# Recognition of an XRE family regulator by a nanobody

The target is a bacterial transcriptional regulator of the XRE family, possibly a single domain of the full protein. The binder is a nanobody of 112 residues.

Target sequence: MGLDQVIGKNIKAFREHLNYTQQEISDYLGISQPAYVKYEKGETVVPLEAMEKLASLYNVEEYDLMEENDQLFQTSVACAYRKTGNVGDLSQISQFQKIVKNYIQMCDELEK

Starting nanobody: EVQLVESGGGLVQAGGSLRLSCVASGIDLSLYIMAWYRQPPGNERDWVATIYDDRTVYADSVKGRFTVSRDNAKNTLYLQMNSLEPEDTATYYCWDYQNEIWGQGTLVTVSS

Predicted structure:
Amino acid sequence: MGLDQVIGKNIKAFREHLNYTQQEISDYLGISQPAYVKYEKGETVVPLEAMEKLASLYNVEEYDLMEENDQLFQTSVACAYRKTGNVGDLSQISQFQKIVKNYIQMCDELEK
Amino acid sequence: EVQLVESGGGLVQAGGSLRLSCVASGIDLSLYIMAWYRQPPGNERDWVATIYDDRTVYADSVKGRFTVSRDNAKNTLYLQMNSLEPEDTATYYCWDYQNEIWGQGTLVTVSS
């Protein structure tokens, strides 16, 4: 199995788990829906910029999206937002998730 | 121009070890997502391992047996393969995720 197929499986699993449509994610990434569908099928390489955006949205690291790990979304620490159906809202959710992640990391460093 | 040149392949008996090298030119390996793939005879290329920054991710089939590392001073990516089995027989490729560039490959044959 190729790495593109591993990534495609993971991003599809996260999107479906969070109840986002492919159109909403493609809008968030700034690409066409058919181009995004190819990412989920593992047919094309996900550019690093897109992988960074997806990792931020799903509150994981880029390398997490490369792991064969069926429990990946169960270990993600995220403040869940209900989807609102537009790209601006997803970008705001992604930004907020980065802030929460950075705060948790700072708290972990202080408790050492 | 980005170029990747693999070396270190050869014939080895089952249970043995080999270390593959991938020398890069035209990029700084420390700034890129690099991967190892392998293509068994008559089969498709399979993902083996990825390194990005100081994090590594492995396909389940090689976890615990293979280790990826990088020597930034030599701009060289390594794959240490231990406990080799006949099913590990393949042409091994290094791959630049971001530029989508393959090396020419190095053949590893594991005899029983």

Numbering runs sequentially along each chain and follows no antibody scheme. The site brings together three stretches of the target: the N-terminus from M1 to I7, a hydrophobic segment containing V45, V46 and L48, and a helix and loop where Y63 and M66 lie among the acidic E62, E67 and E68.

All structures and outcomes are computed rather than measured, each effect coming from a comparison of scores for predicted interfaces. Every design is built on, and compared with, the best one so far, called the parent.

## A59→G and Y97→F

Combining A59→G in CDR2 with Y97→F in CDR3 is predicted to impair binding severely. In the parent, A59 only grazes target E68, whereas Y97 lies against target L3, I7, V45, V46 and M51 and hydrogen-bonds to the V46 backbone. The design cannot be placed reliably on the target. Loss of the tyrosine hydroxyl is a plausible cause, though glycine may also loosen CDR2.

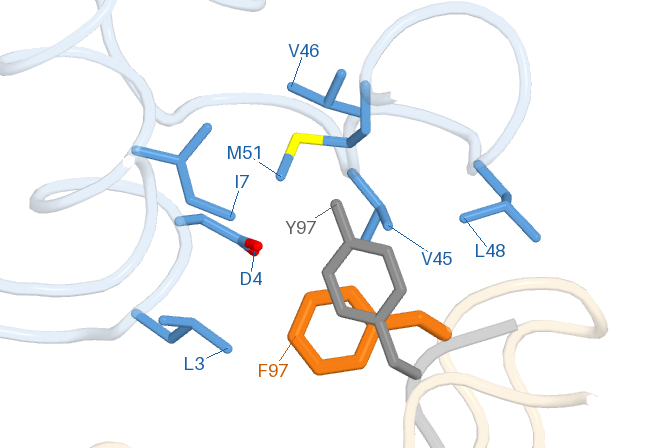
Y97→F among target L3, I7, V45 and V46, with the old side chain gray, the new one orange and target residues blue. These views use one predicted model apiece and draw its polar contacts as dashes; the description keeps to bonds found in a majority of the models.

## R55→W and Q98→V

With R55→W in CDR2 and Q98→V in CDR3, the nanobody is far inferior by the score. R55 rests on target Y63 and hydrogen-bonds to it, while Q98 skims target L48. No dependable binding mode emerges for the design, so the two effects cannot be separated.

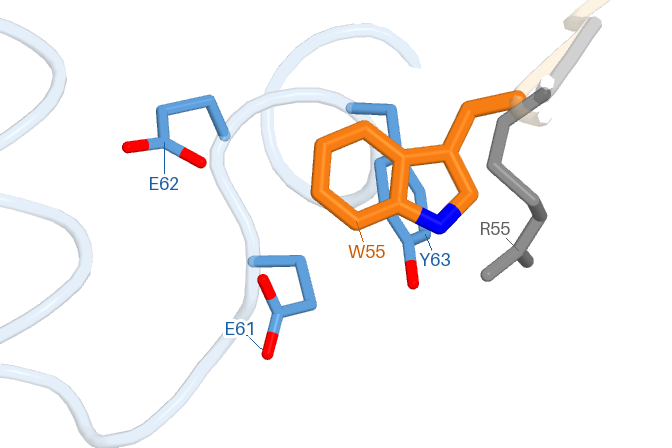
R55→W, overlaid on the parent's pose, near target E61, E62 and Y63.

## M34→I and R55→N

Pairing M34→I in CDR1 with R55→N is predicted to improve binding. The shorter, neutral asparagine still touches target Y63 but gives up the hydrogen bond, which therefore appears dispensable. Position 34 has no steady target contact before or after, so any effect there is presumably indirect. The contacts do not explain the gain. Both substitutions carry forward in the new parent.

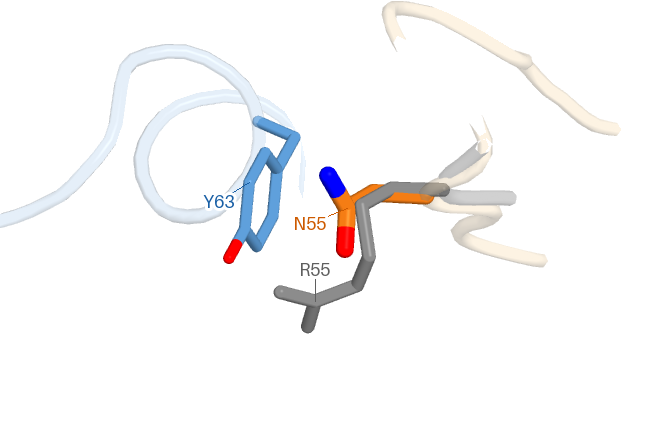
R55→N beside target Y63.

## I33→Y and A59→E

I33→Y in CDR1, together with A59→E, is predicted to destabilize the complex greatly. The parent's I33 contacts target M66, and its A59 sits near target E68. Tyrosine may crowd the methionine and glutamate may repel the acidic loop, but the modelled arrangement is too uncertain to confirm either idea.

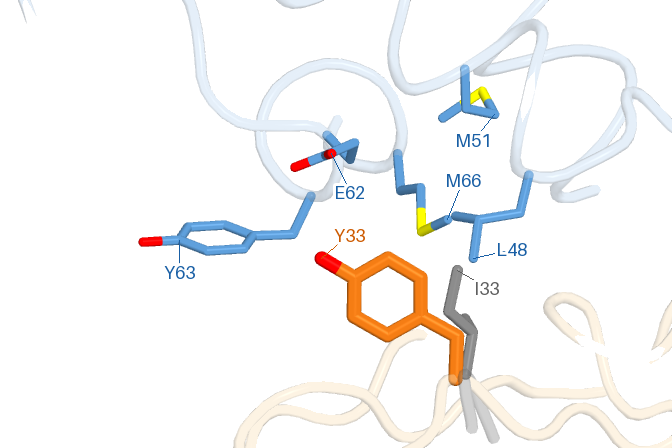
I33→Y near target L48, Y63 and M66.

## A59→N and Y97→W

The design carrying A59→N and Y97→W is predicted to bind much worse, and it finds no well-defined position. Tryptophan is larger than tyrosine and donates its hydrogen bond from a different point, so it may fit poorly between target L3, I7 and V46. Replacing the small A59 may also contribute.

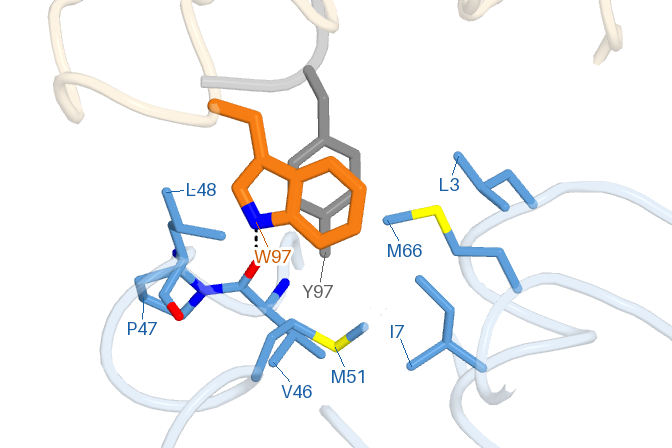
Y97→W among target L3, I7, V46 and L48.

## V57→P and Y58→R

The adjacent CDR2 substitutions V57→P and Y58→R leave the score essentially unchanged. Proline keeps valine's contacts with target Y63 and E67 and adds M66, while position 58 shifts its glancing contact from target E68 to E67. Elsewhere, changes include a new salt bridge from binder K63 to target E67 and the separation of binder W47 from target E68. The added contacts bring no net advantage, and the parent is retained.

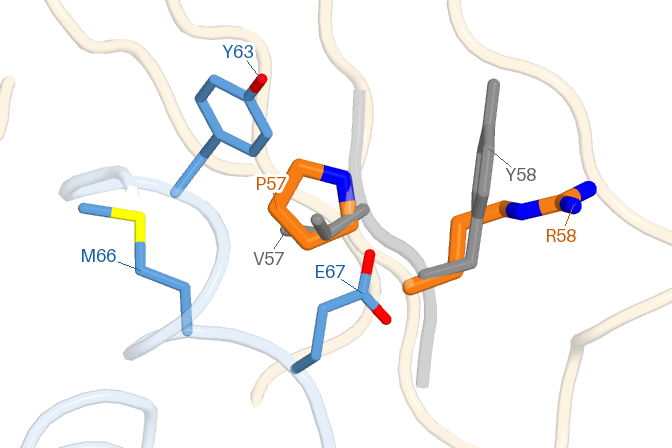
V57→P and Y58→R beside target Y63, M66 and E67.

## N55→I and Q98→Y

Introducing N55→I and Q98→Y gives a design markedly inferior by the score. Both positions keep their target partners, Y63 and L48 respectively, but binder T50 loses target M66. The more hydrophobic side chains may shift the fit, although the contacts hardly account for so large a drop.

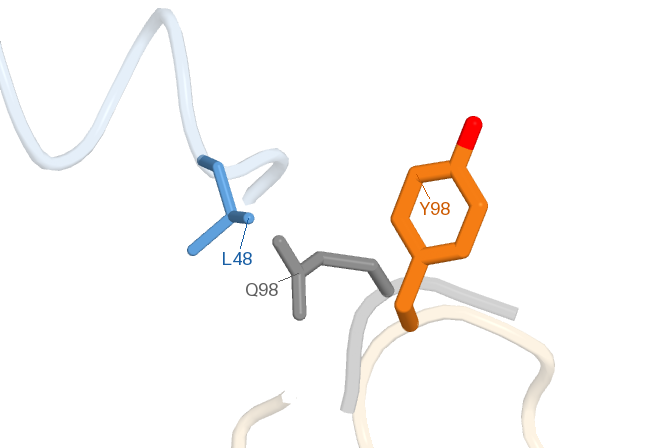
Q98→Y next to target L48.

## T50→Y and Y97→F

T50→Y in CDR2, combined with Y97→F, is predicted to impair binding heavily. The complex is no longer modelled with confidence. An aromatic ring may be too large where T50 meets target M66, and phenylalanine's side chain cannot hydrogen-bond to the backbone of target V46.

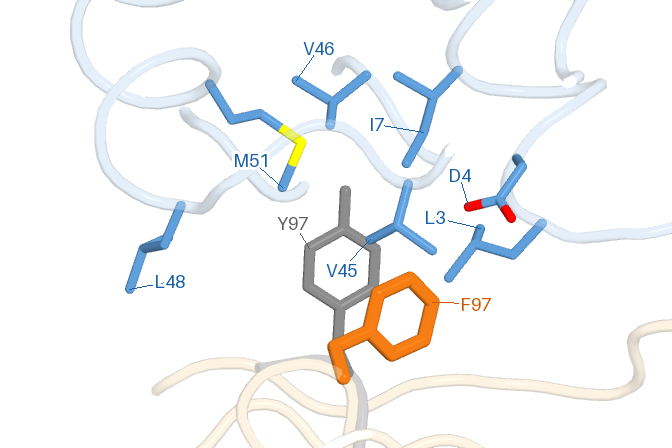
Y97→F, overlaid on the parent's pose, among target L3, I7, V45 and V46.

## T50→Y and Y97→R

When T50→Y accompanies Y97→R, the nanobody is predicted to bind far worse. Its placement is again uncertain. Arginine can donate hydrogen bonds, but it would bring a charge among the nonpolar target residues L3, I7 and V45. The tyrosine at position 50 remains an equally possible cause.

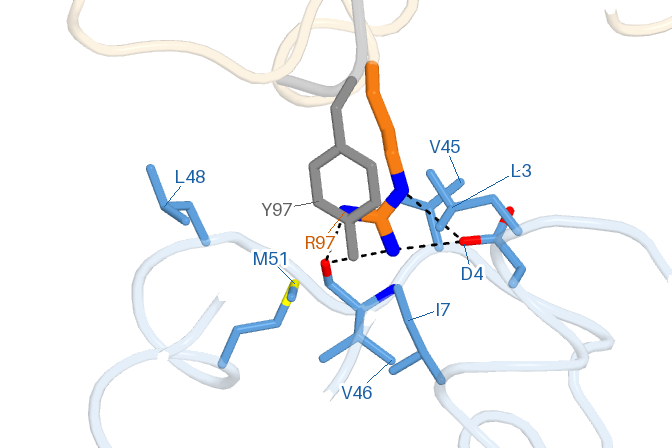
Y97→R among target L3, D4, I7 and V46.

## Y58→I and Q98→K

The design with Y58→I and Q98→K is inferior by the score. In the parent, Y58 brushes target E68 and Q98 leans on target L48, but neither replacement holds a steady contact. Binder Y52 gains contact with target Y63, apparently too little to compensate.

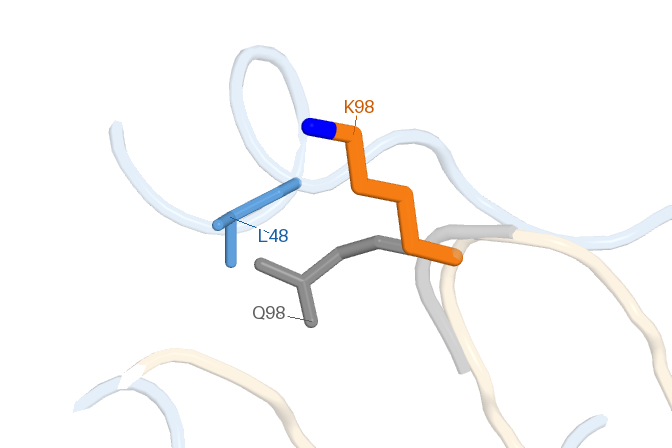
Q98→K near target L48.

## I33→V and E100→Q

I33→V, together with E100→Q in CDR3, is predicted to stabilize the complex. Shorter by one carbon, residue 33 switches from target M66 to L48. Binder Y52 now reaches both of those residues, and binder Y97 also gains L48, suggesting that valine lets the rings settle closer.

Q100 keeps glutamate's contact with target V45 while removing a negative charge, which may suit an acidic target. Either substitution could supply the benefit, and both pass into the new parent.

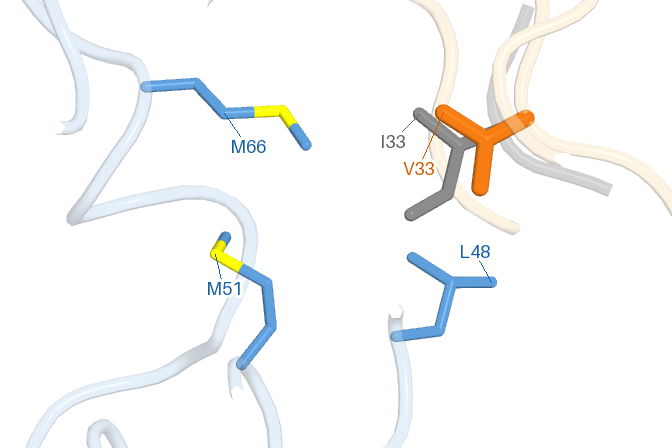
I33→V near target L48, M51 and M66.

## T50→E and A59→N

Together, T50→E and A59→N are predicted to destabilize the complex severely. No reliable arrangement is found. Glutamate would put a charge where threonine meets the nonpolar target M66, a likely penalty, though the asparagine near target E68 cannot be excluded.

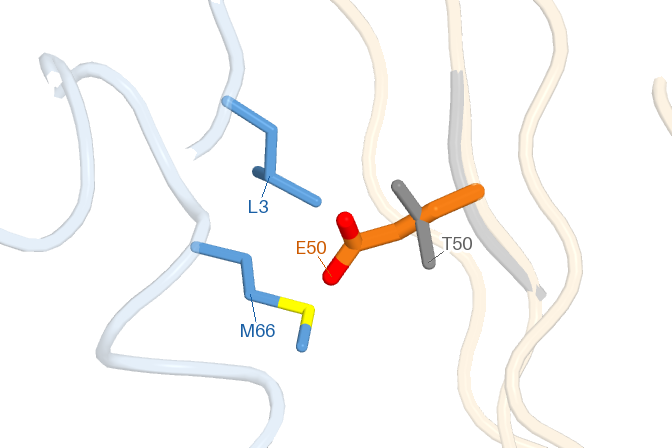
T50→E, overlaid on the parent's pose, near target L3 and M66.

## Y52→D and N55→R

The CDR2 pair Y52→D and N55→R is far inferior by the score and leaves the binding mode unresolved. The parent's Y52 spans target L48, E62 and M66. Aspartate removes that broad surface and brings a like charge toward E62. Since the starting nanobody accommodates R55, Y52→D is the likelier cause.

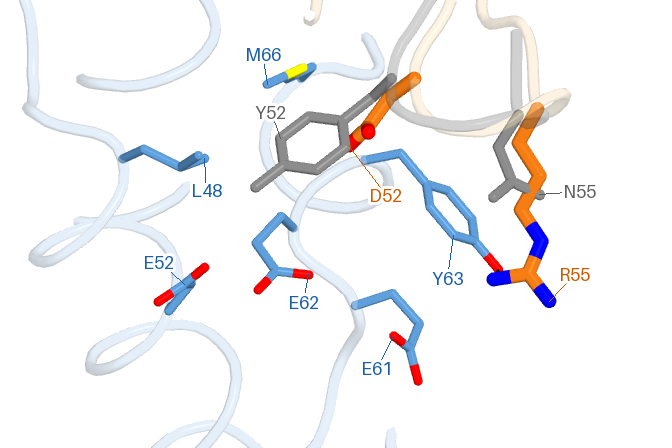
Y52→D and N55→R near target L48, E62, Y63 and M66.

## T50→S and N55→Y

With T50→S and N55→Y, the design is predicted to bind much worse. Tyrosine maintains the contact with target Y63. Serine, lacking threonine's methyl group, leaves target M66 and only skims target L3. Binder Y52 also loses M66, although binder V33 picks it up. Poorer packing around this methionine may underlie the decline.

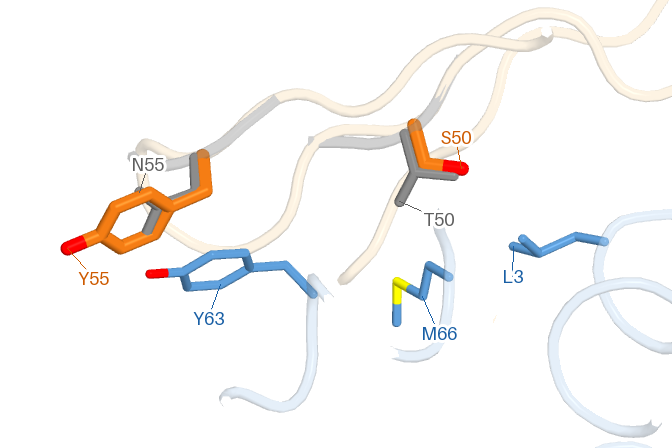
T50→S and N55→Y with target L3, Y63 and M66.

## N55→I and Y97→L

N55→I plus Y97→L is predicted to impair binding greatly, with no trustworthy geometry for the complex. Leucine is hydrophobic, but it offers neither a flat ring nor a hydroxyl for the backbone of target V46. Isoleucine beside target Y63 may add to the cost.

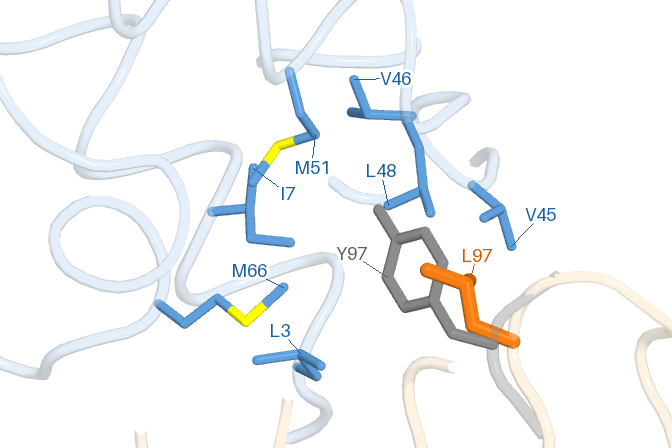
Y97→L, overlaid on the parent's pose, among target L3, I7, V46 and L48.

## W95→S and Q100→F

The CDR3 substitutions W95→S and Q100→F are predicted to destabilize the complex substantially. Both original residues lie against target V45, and neither replacement touches the target steadily. Binder framework residues Y37, D46 and W47 also lose their hydrogen bonds to the backbone of target M1 and L3. Packing around V45 may thus help align the framework with the target's N-terminus.

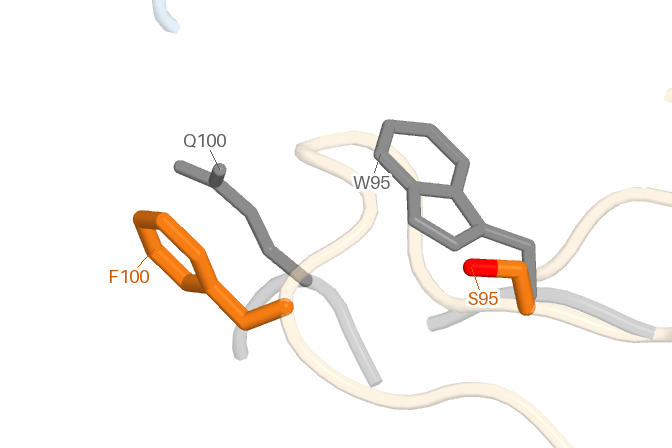
W95→S and Q100→F, with the parent overlaid on the new pose.

## T50→N and V57→A

A design bearing T50→N and V57→A is greatly inferior by the score. Residue 50 moves from target M66 to L3, and alanine retains only target E67, giving up Y63 and M66. Binder V33 again gains M66 as binder Y52 loses it, and binder Y97 adds target M51. The pattern suggests that these gains cannot replace CDR2's hold on the methionine.

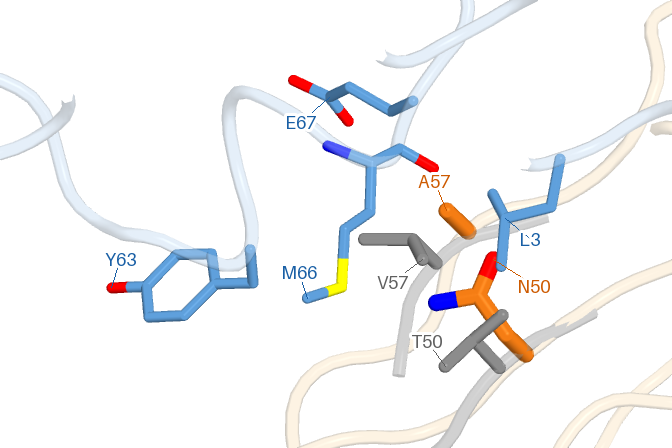
T50→N and V57→A with target L3, Y63, M66 and E67.

## Y52→H and Y97→L

Combining Y52→H with Y97→L gives a nanobody predicted to bind far worse. Both parental tyrosines touch target L48, and between them they reach all three stretches of the site. Smaller side chains probably cover less of it, though the prediction is too uncertain to show their contacts.

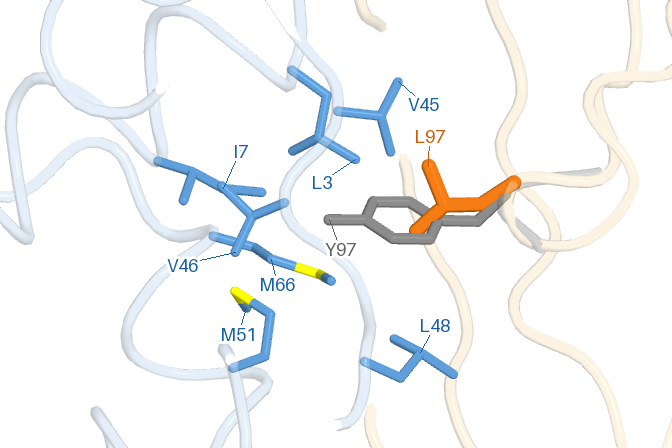
Y97→L, superimposed on the parent's pose, near target V45, V46, L48 and M66.

## V57→M and Y97→I

V57→M with Y97→I is predicted to impair binding sharply, and no convincing complex results. Methionine is longer than the valine that fits against target Y63, M66 and E67, while isoleucine lacks the ring and hydroxyl that suit the patch around target V46. Either could be responsible.

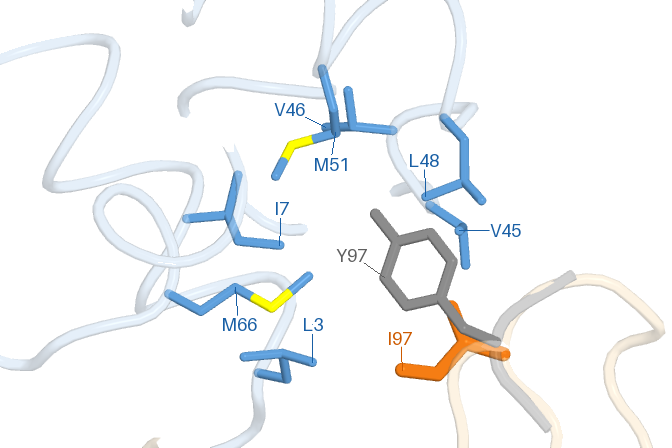
Y97→I, overlaid on the parent's pose, among target L3, I7, V45 and V46.

## The resulting nanobody

The best design carries I33→V, M34→I, R55→N and E100→Q. It is far superior to the starting nanobody by the score, and its interface is predicted with confidence.

Final sequence: EVQLVESGGGLVQAGGSLRLSCVASGIDLSLYVIAWYRQPPGNERDWVATIYDDNTVYADSVKGRFTVSRDNAKNTLYLQMNSLEPEDTATYYCWDYQNQIWGQGTLVTVSS

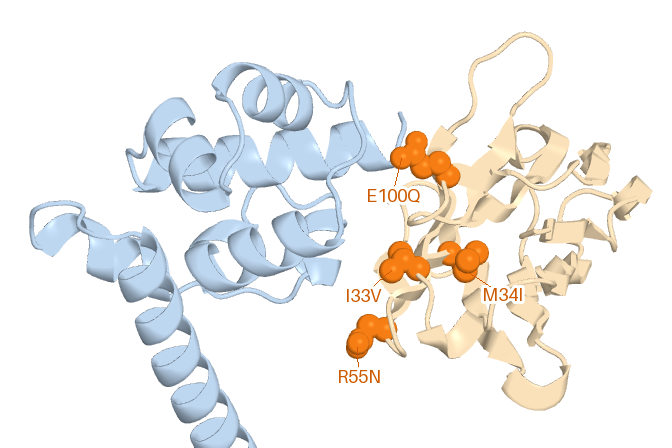
The final complex, with the target pale blue, the binder pale orange and the substituted side chains as orange spheres.

## What this target asks of a binder

The predictions favor tyrosine at binder position 97, where it covers target L3, I7, V45, V46 and L48 and hydrogen-bonds to the V46 backbone. Every design replacing it fares far worse, although each also carries a second substitution. Nearby, binder W95 and Q100 meet target V45, binder Q98 meets target L48, and framework residues Y37, D46 and W47 hold the target's N-terminal backbone.

Around target L48, Y63 and M66, the preferred binder surrounds an aromatic Y52 with compact side chains: valine at 33, threonine at 50, asparagine at 55, and valine, or perhaps proline, at 57.

As far as paired substitutions allow a judgment, the predictions disfavor rings at binder positions 33 and 50, acids at 50, 52 and 59, large hydrophobic residues at 55, and changes that draw T50 away from target M66. They favor keeping the aromatic contacts and making modest adjustments of size and charge around them.